Client: The target is the RlpA-like protein double-psi beta-barrel domain-containing protein from Hyphomicrobiales.

Target sequence: MRAQTTLLLCLTTSSLAFISVANAESGLASYYGYGKAGKGELTCAHRTRPFGSVLRVSYSGRTIQCRVNDRGPFIRGRIVDLSVPAARALGMMSAGVVRVSVD

Starting nanobody: EVQLLESGGGEVQPGGSLRLSCAASGFTVSSNIMSWYRQAPGKQREWVSVILPDGTTRYAESVKGRFTISRDNAKNTLYLQMSSLRAEDTAVYYCVRIVYPDGPNTGEVEKYWGQGTLVTVKP

Backbone model:
Amino acid sequence: MRAQTTLLLCLTTSSLAFISVANAESGLASYYGYGKAGKGELTCAHRTRPFGSVLRVSYSGRTIQCRVNDRGPFIRGRIVDLSVPAARALGMMSAGVVRVSVD
Amino acid sequence: EVQLLESGGGEVQPGGSLRLSCAASGFTVSSNIMSWYRQAPGKQREWVSVILPDGTTRYAESVKGRFTISRDNAKNTLYLQMSSLRAEDTAVYYCVRIVYPDGPNTGEVEKYWGQGTLVTVKP
Repeated sequence: MRAQTTLLLCLTTSSLAFISVANAESGLASYYGYGKAGKGELTCAHRTRPFGSVLRVSYSGRTIQCRVNDRGPFIRGRIVDLSVPAARALGMMSAGVVRVSVD
Repeated sequence: EVQLLESGGGEVQPGGSLRLSCAASGFTVSSNIMSWYRQAPGKQREWVSVILPDGTTRYAESVKGRFTISRDNAKNTLYLQMSSLRAEDTAVYYCVRIVYPDGPNTGEVEKYWGQGTLVTVKP
């Protein structure tokens, strides 16, 4: 009767932690600016996430949110392009192309 | 001098077809990421299609199955074959060369735009 309690605890903790970590997308980010760069909304380009959806993008201990309004990047290894306001808020401007995670 | 010169726009009935052309000079179309964008009256520019140097193509959901991007490397020309045209496809269509940064201290994506060609789908 008491062996059941020990089995439940082992299964729940290990499996859930692994699945959560495996869902993060990691890759390179660049940025774009037109006209009034620095005044615009926090936006991003992504190859597949729905227009209007909000991405959480993390770099160097910072996280920002951006609304998907364009497609791309169209180059292997890149996973997101950020508007200049988003890239500035993330602190990536002086580094240029950086590795990020996207939730 | 880098140039992108679109042509082939015009008036067409719903359900009709057009082929847009973009003659490029100053760079090689097959070695670059090439794209079509469009801008309807009163709207922001929106992405339509892309072709990569390796030949991979992608399309906006609104045009998938109706539009085909292609290129002729001998003529250094990009194409957009449009079929089953709808009133919502009325726009100025732009040929675009997209250049991604690959070095430190520069992270800005650059887009080089043609002058555009008008497509009007009449009621």

Consultant: Every structure and outcome here is a computed prediction, with no binding measurements behind it.

Client: Numbering each chain sequentially, the first candidate changes binder Lys111 to Gly in CDR3. The lysine forms a salt bridge with target Asp70. Is that better, worse or the same as our starting baseline?

Consultant: Far worse in the prediction, with no reliable binding pose. Losing the charge pair is a likely cause, though glycine may also loosen the loop.

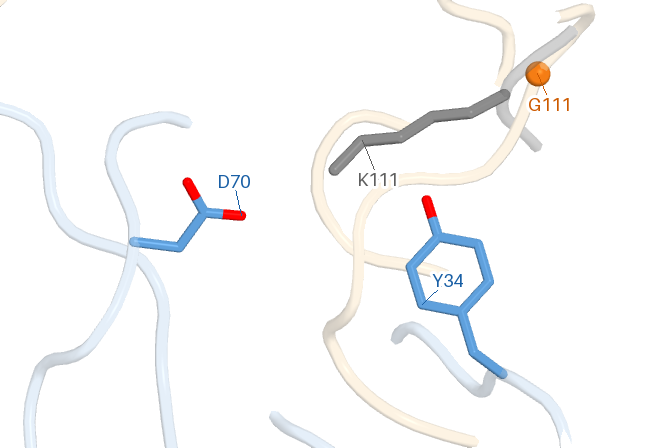
Lys111 to Gly, overlaid on the baseline pose near target Tyr34 and Asp70, with the old side chain gray, the new orange and the target blue. Dashes in these pictures mark polar contacts in a single prediction; the text follows the consensus of the predictions, so the two can differ.

Client: Binder Tyr100 lies against target Pro73, Phe74 and Ile75 and hydrogen-bonds to the Phe74 backbone. Does Tyr100 to Leu improve binding?

Consultant: No, predicted binding declines sharply, and the binder's placement becomes uncertain. Leucine lacks both the broad ring and the hydroxyl, and either could matter against this target loop.

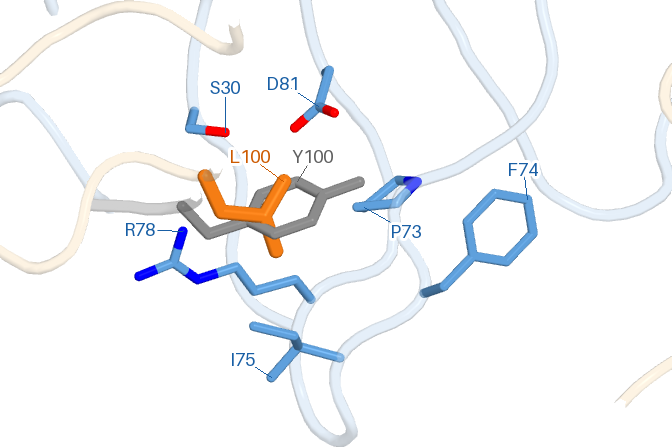
Tyr100 to Leu, with target Pro73, Phe74 and Ile75.

Client: Binder Glu108 rests against target Tyr31. Does Glu108 to Gly strengthen or weaken the complex?

Consultant: Neither, as modelled, so the baseline stays. Glycine only grazes target Tyr31, Tyr32 and Gly33. Binder Val109 gains a backbone hydrogen bond with target Gly33, perhaps offsetting the contacts that binder Leu52 and Pro101 lose with target Phe74 and Val97, respectively.

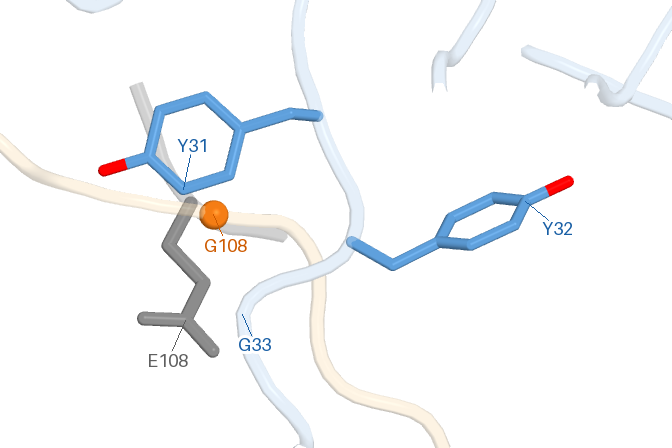
Glu108 to Gly, with target Tyr31, Tyr32 and Gly33.

Client: In CDR2, Val50 touches target Phe74. Were the binder to carry Val50 to Leu, how would it fare?

Consultant: Likely worse than the baseline, and no convincing pose emerges. Binder Ile33, Trp47, Leu52 and Ile98 also surround that ring, so a longer side chain may crowd the cluster.

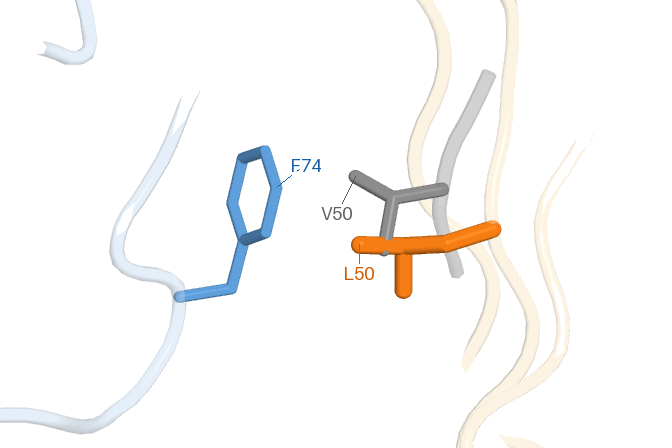
Val50 to Leu, with target Phe74.

Client: Binder Gly107 hydrogen-bonds through its backbone to target Tyr31. Is Gly107 to Gln better, worse or the same?

Consultant: Worse, by prediction, with no dependable docking. Glycine probably lets the two backbones approach closely, leaving little room for glutamine.

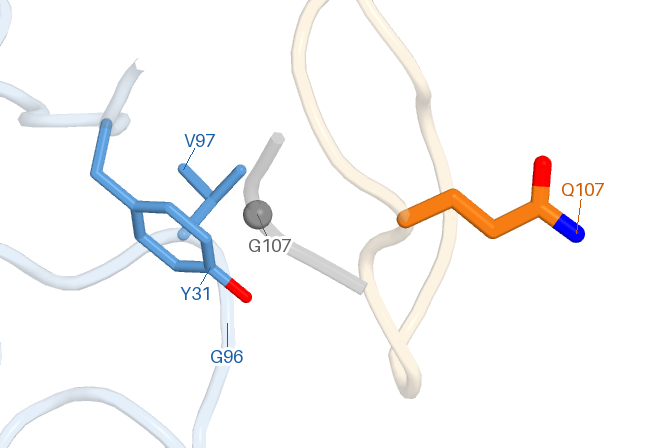
Gly107 to Gln, overlaid on the baseline pose near target Tyr31, Gly96 and Val97.

Client: Binder Asp102 only brushes target Arg78. Does Asp102 to Asn improve on the baseline?

Consultant: No, computed binding falls steeply and the pose is uncertain. So faint a contact hardly explains that. The negative charge may attract the arginine from a distance or help shape CDR3.

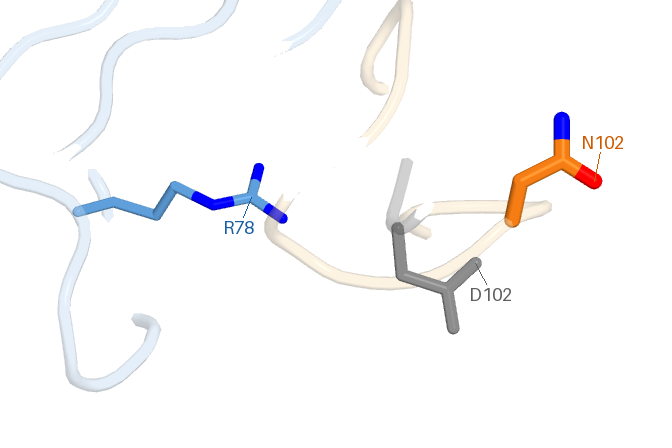
Asp102 to Asn, overlaid on the baseline pose near target Arg78.

Client: Binder Ile98, early in CDR3, leans on target Phe74. Does Ile98 to Met strengthen or weaken the complex?

Consultant: It is predicted to do neither, and isoleucine stays. Methionine still meets target Phe74, although binder Tyr100 stops packing there. Another hydrophobic side chain seems able to fill this role.

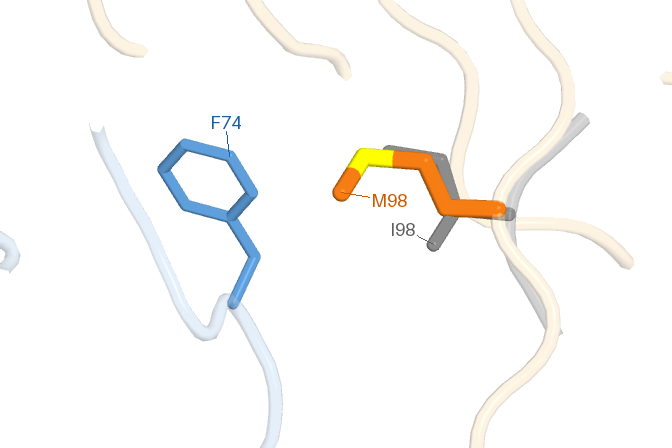
Ile98 to Met, with target Phe74.

Client: Binder Val109 shares a backbone hydrogen bond with target Tyr31. How would Val109 to Pro fare?

Consultant: Likely far worse than the baseline, without a credible pose. Proline has no amide hydrogen to donate and restricts the backbone, so it plausibly breaks the pairing with this target strand.

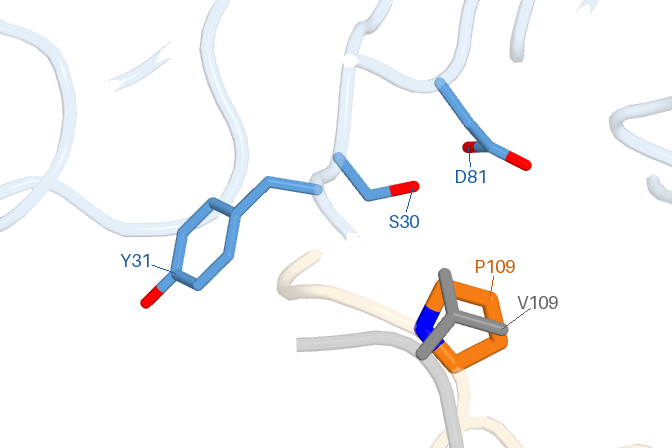
Val109 to Pro, overlaid on the baseline pose near target Ser30, Tyr31 and Asp81.

Client: Binder Glu110, also in CDR3, has no lasting contact with the target. Is Glu110 to Arg better, worse or the same?

Consultant: Better in the prediction, and this candidate becomes the baseline. Arginine finds no steady partner on the target either, so contacts don't explain the gain. Reversing the charge might improve longer-range electrostatics or the loop's conformation.

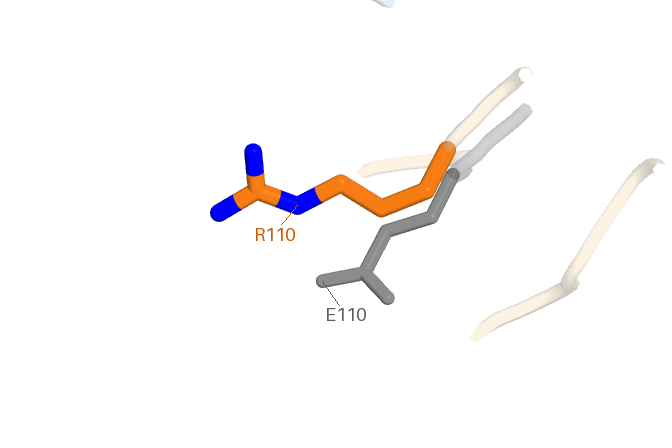
Glu110 to Arg, with no target residue near enough to show.

Client: Binder Asn105 skims Ser94 and Ala95 in a target helix. Compared with the new baseline, does Asn105 to Gly improve binding?

Consultant: No, predicted binding is on a par, so asparagine remains. Glycine just reaches target Gly96, and the result suggests that the asparagine side chain contributes little.

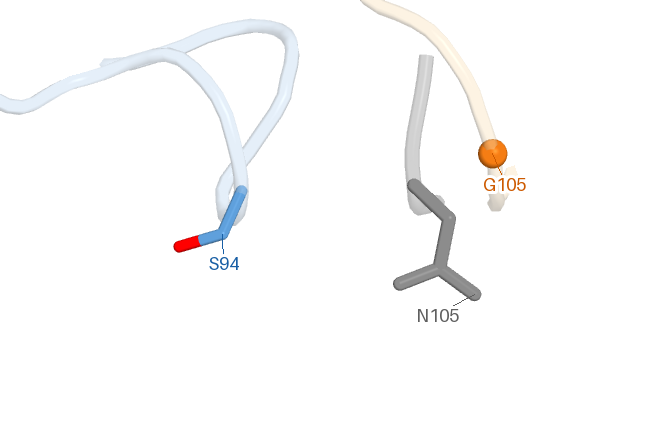
Asn105 to Gly, with target Ser94.

Client: Binder Thr106 lightly touches target Tyr31, Gly96 and Val97. Does Thr106 to Asp strengthen or weaken the complex?

Consultant: It strengthens the modelled complex and joins Arg110 in the baseline. Aspartate makes the same light contacts, while binder Asn105 gains a backbone hydrogen bond with target Ala95. The benefit may be indirect, since aspartate often stabilizes turns.

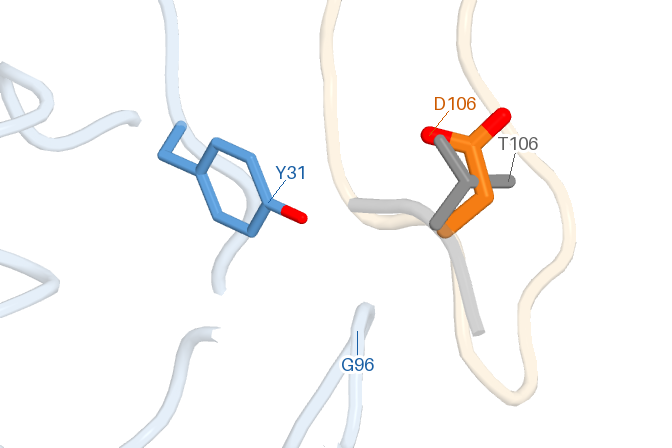
Thr106 to Asp, with target Tyr31 and Gly96.

Client: Binder Gly107 still has its backbone bonds to target Tyr31. How would Gly107 to Ala fare?

Consultant: Likely worse than the baseline. Alanine keeps the bond between backbones, loses the other, and presses against target Tyr31, Gly96 and Val97. New contacts appear, including a hydrogen bond from binder Tyr100 to target Asp81. However, binder Leu52 and Tyr100 stop packing against target Phe74, and binder Pro101 loses its bond to target Arg78. Even a methyl group seems to shift the interface.

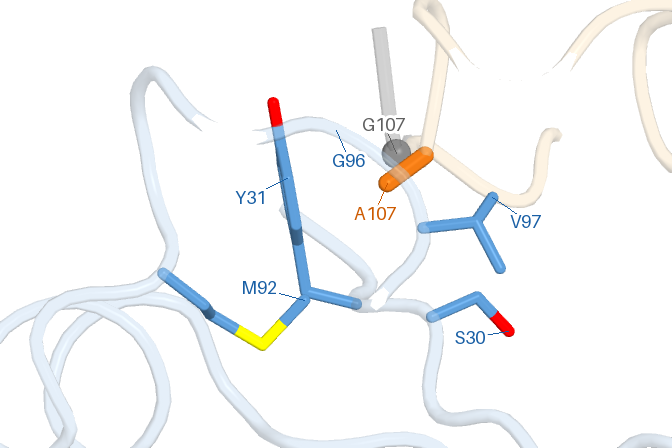
Gly107 to Ala, with target Tyr31, Gly96 and Val97.

Client: Binder Glu108 now lies against target Tyr31 and Tyr34. On this baseline, is Glu108 to Gly better, worse or the same?

Consultant: Far worse, as computed. Glycine scarcely reaches target Tyr31, and binder Gly107 loses its hydrogen bonds to that residue. The same mutation is neutral in the starting design, so the altered loop may depend more on this side chain for support.

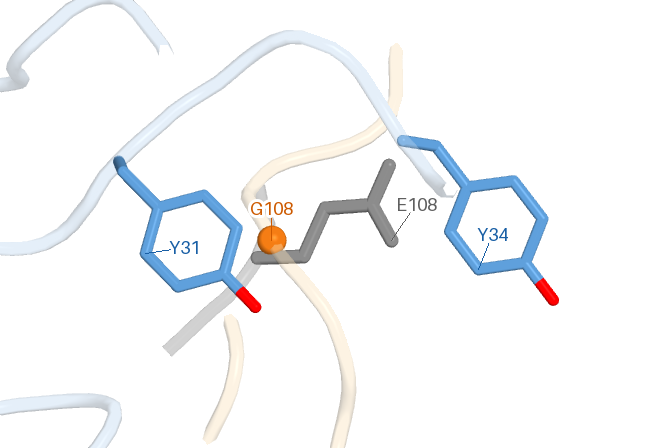
Glu108 to Gly, with target Tyr31 and Tyr34.

Client: Binder Pro101 touches target Val97, and its backbone hydrogen-bonds to target Arg78. Does Pro101 to Phe improve binding?

Consultant: No, expected binding is level, and proline stays. Phenylalanine keeps the backbone bond, while binder Asp102 takes over the contact with target Val97. Binder Tyr37 and Tyr100 gain packing against target Asp70 and Arg78, respectively, but binder Asn105 loses its bond to target Ala95. These changes may cancel out.

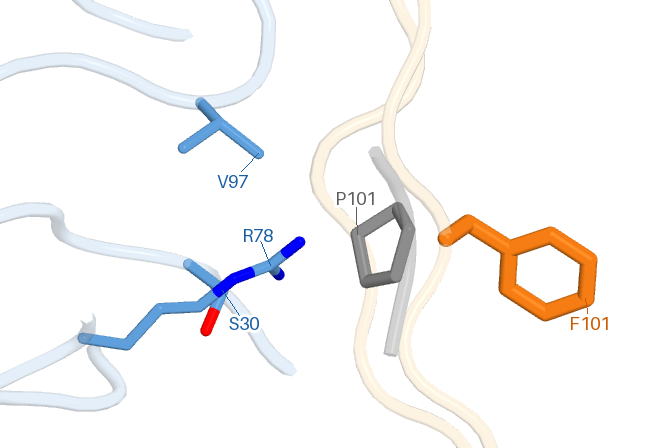
Pro101 to Phe, with target Ser30, Arg78 and Val97.

Client: Returning to binder Glu108, which sits against target Tyr31 and Tyr34, does Glu108 to Tyr strengthen or weaken the complex?

Consultant: Neither, by prediction, so glutamate is kept. Tyrosine holds on to target Tyr31 and trades Tyr34 for Val84 and Met93, while binder Tyr37 settles against target Asp70. Covering target Tyr31 appears to matter more here than charge.

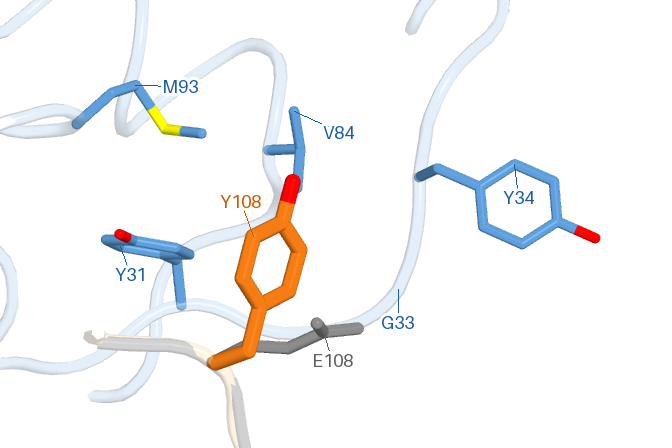
Glu108 to Tyr, with target Tyr31, Tyr34, Val84 and Met93.

Client: How would the binder fare with Gly107 to Thr, given that glycine's backbone bonds to target Tyr31?

Consultant: Likely far worse. Threonine hydrogen-bonds to target Tyr31 and contacts both it and Gly96, but the backbone pairing at this position disappears. Binder Glu108 gains contacts with target Tyr32 and Gly33, while binder Asn105 loses its bond to target Ala95. Taken with glutamine and alanine, this suggests that the spacing or backbone shape calls for glycine.

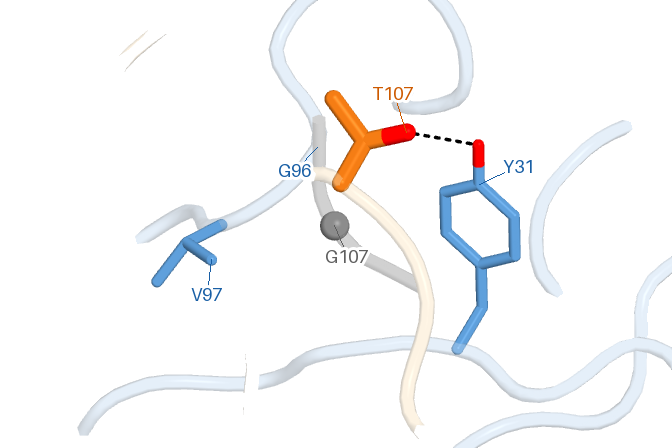
Gly107 to Thr, with target Tyr31, Gly96 and Val97.

Client: Binder Tyr100 still covers target Pro73, Phe74 and Ile75 and bonds to the Phe74 backbone. Does Tyr100 to Leu improve on the present baseline?

Consultant: No, predicted binding again drops sharply, with no trustworthy pose. The mutations adopted elsewhere in CDR3 apparently cannot make up for this tyrosine.

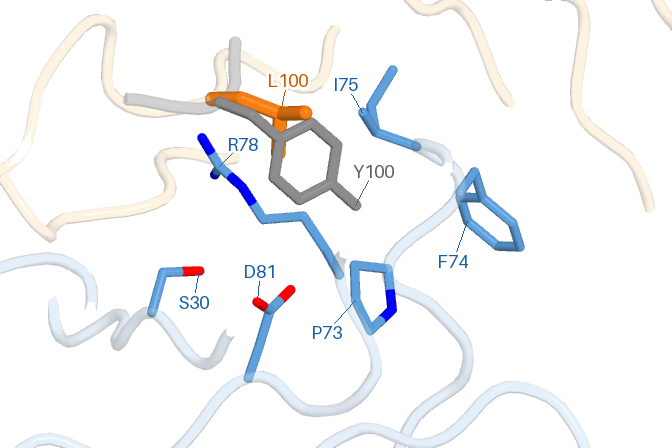
Tyr100 to Leu, with target Pro73, Phe74, Ile75 and Arg78.

Client: Binder Asp106 makes glancing contact with target Tyr31, Gly96 and Val97. Is Asp106 to Ser better, worse or the same?

Consultant: Worse, as modelled. Serine brushes only target Val97, although binder Tyr37 gains packing against target Asp70. Aspartate outperforms both serine and threonine, which hints that its charge helps, but the direct contacts don't show how.

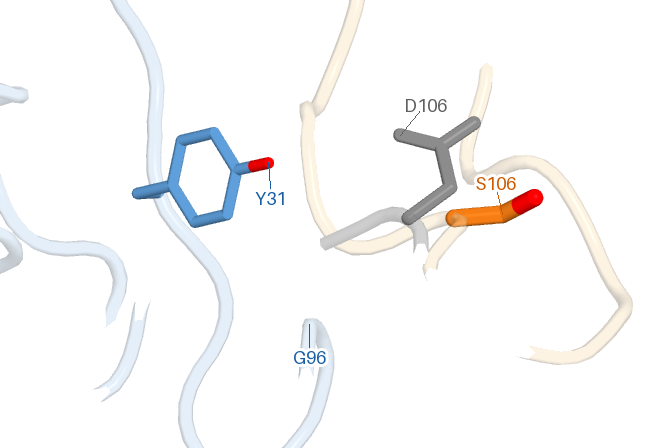
Asp106 to Ser, with target Tyr31 and Gly96.

Client: In CDR1, binder Ile33 meets target Phe74. Does Ile33 to Leu strengthen or weaken the complex?

Consultant: Neither, in the prediction, so the baseline stands. Leucine keeps that contact, though binder Tyr100 no longer packs against the same residue. A similarly sized hydrophobic side chain seems sufficient.

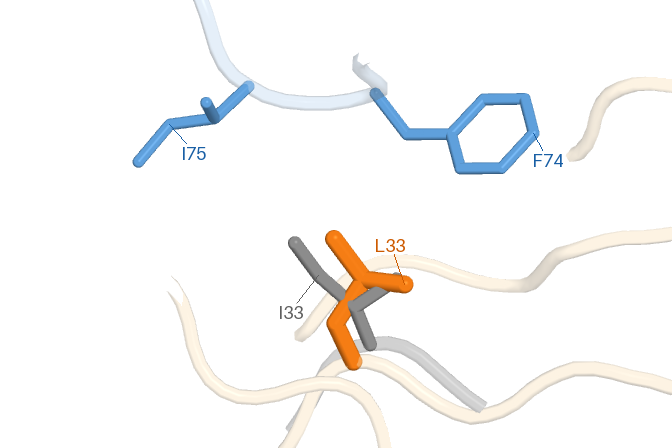
Ile33 to Leu, with target Phe74 and Ile75.

Client: Which design is best overall?

Consultant: The one carrying Glu110 to Arg and Thr106 to Asp. It is predicted to be far better than the start, with moderate confidence in its interface.

Final sequence: EVQLLESGGGEVQPGGSLRLSCAASGFTVSSNIMSWYRQAPGKQREWVSVILPDGTTRYAESVKGRFTISRDNAKNTLYLQMSSLRAEDTAVYYCVRIVYPDGPNDGEVRKYWGQGTLVTVKP

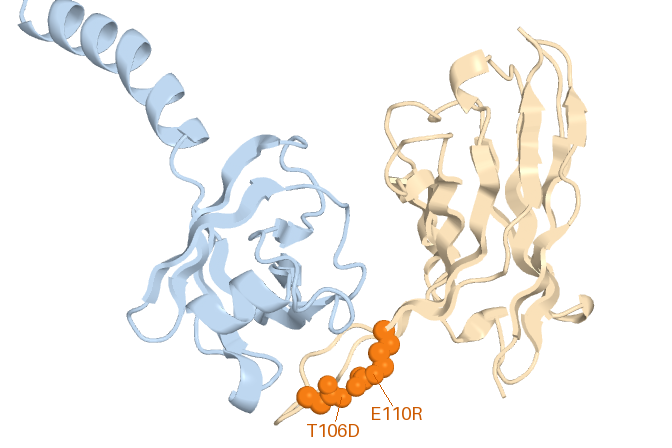
The whole final complex, with the target pale blue, the binder pale orange and the side chains of binder Asp106 and Arg110 as orange spheres.

Client: What does this target want from a binder?

Consultant: The predictions favor a hydrophobic cradle for target Phe74, built from binder Ile33, Trp47, Val50, Leu52 and Ile98, with Tyr100 adding a ring and a hydrogen bond. Leucine is tolerated at binder position 33 and methionine at 98, but leucine is unfavorable at 50 and especially at 100.

They also favor backbone pairing with target Tyr31 through binder Gly107 and Val109. That means keeping glycine at 107, avoiding proline at 109 and, in the final loop, giving 108 a substantial side chain such as glutamate or tyrosine.

For charged residues, they favor binder Lys111 opposite target Asp70, which binder Tyr37 also hydrogen-bonds in the final design. They likewise prefer binder Asp102, Asp106 and Arg110, even though these touch the target little or not at all. Neutral replacements tried at 102 and 106 fare worse, so sparse contact is no reason to treat a position as free to change.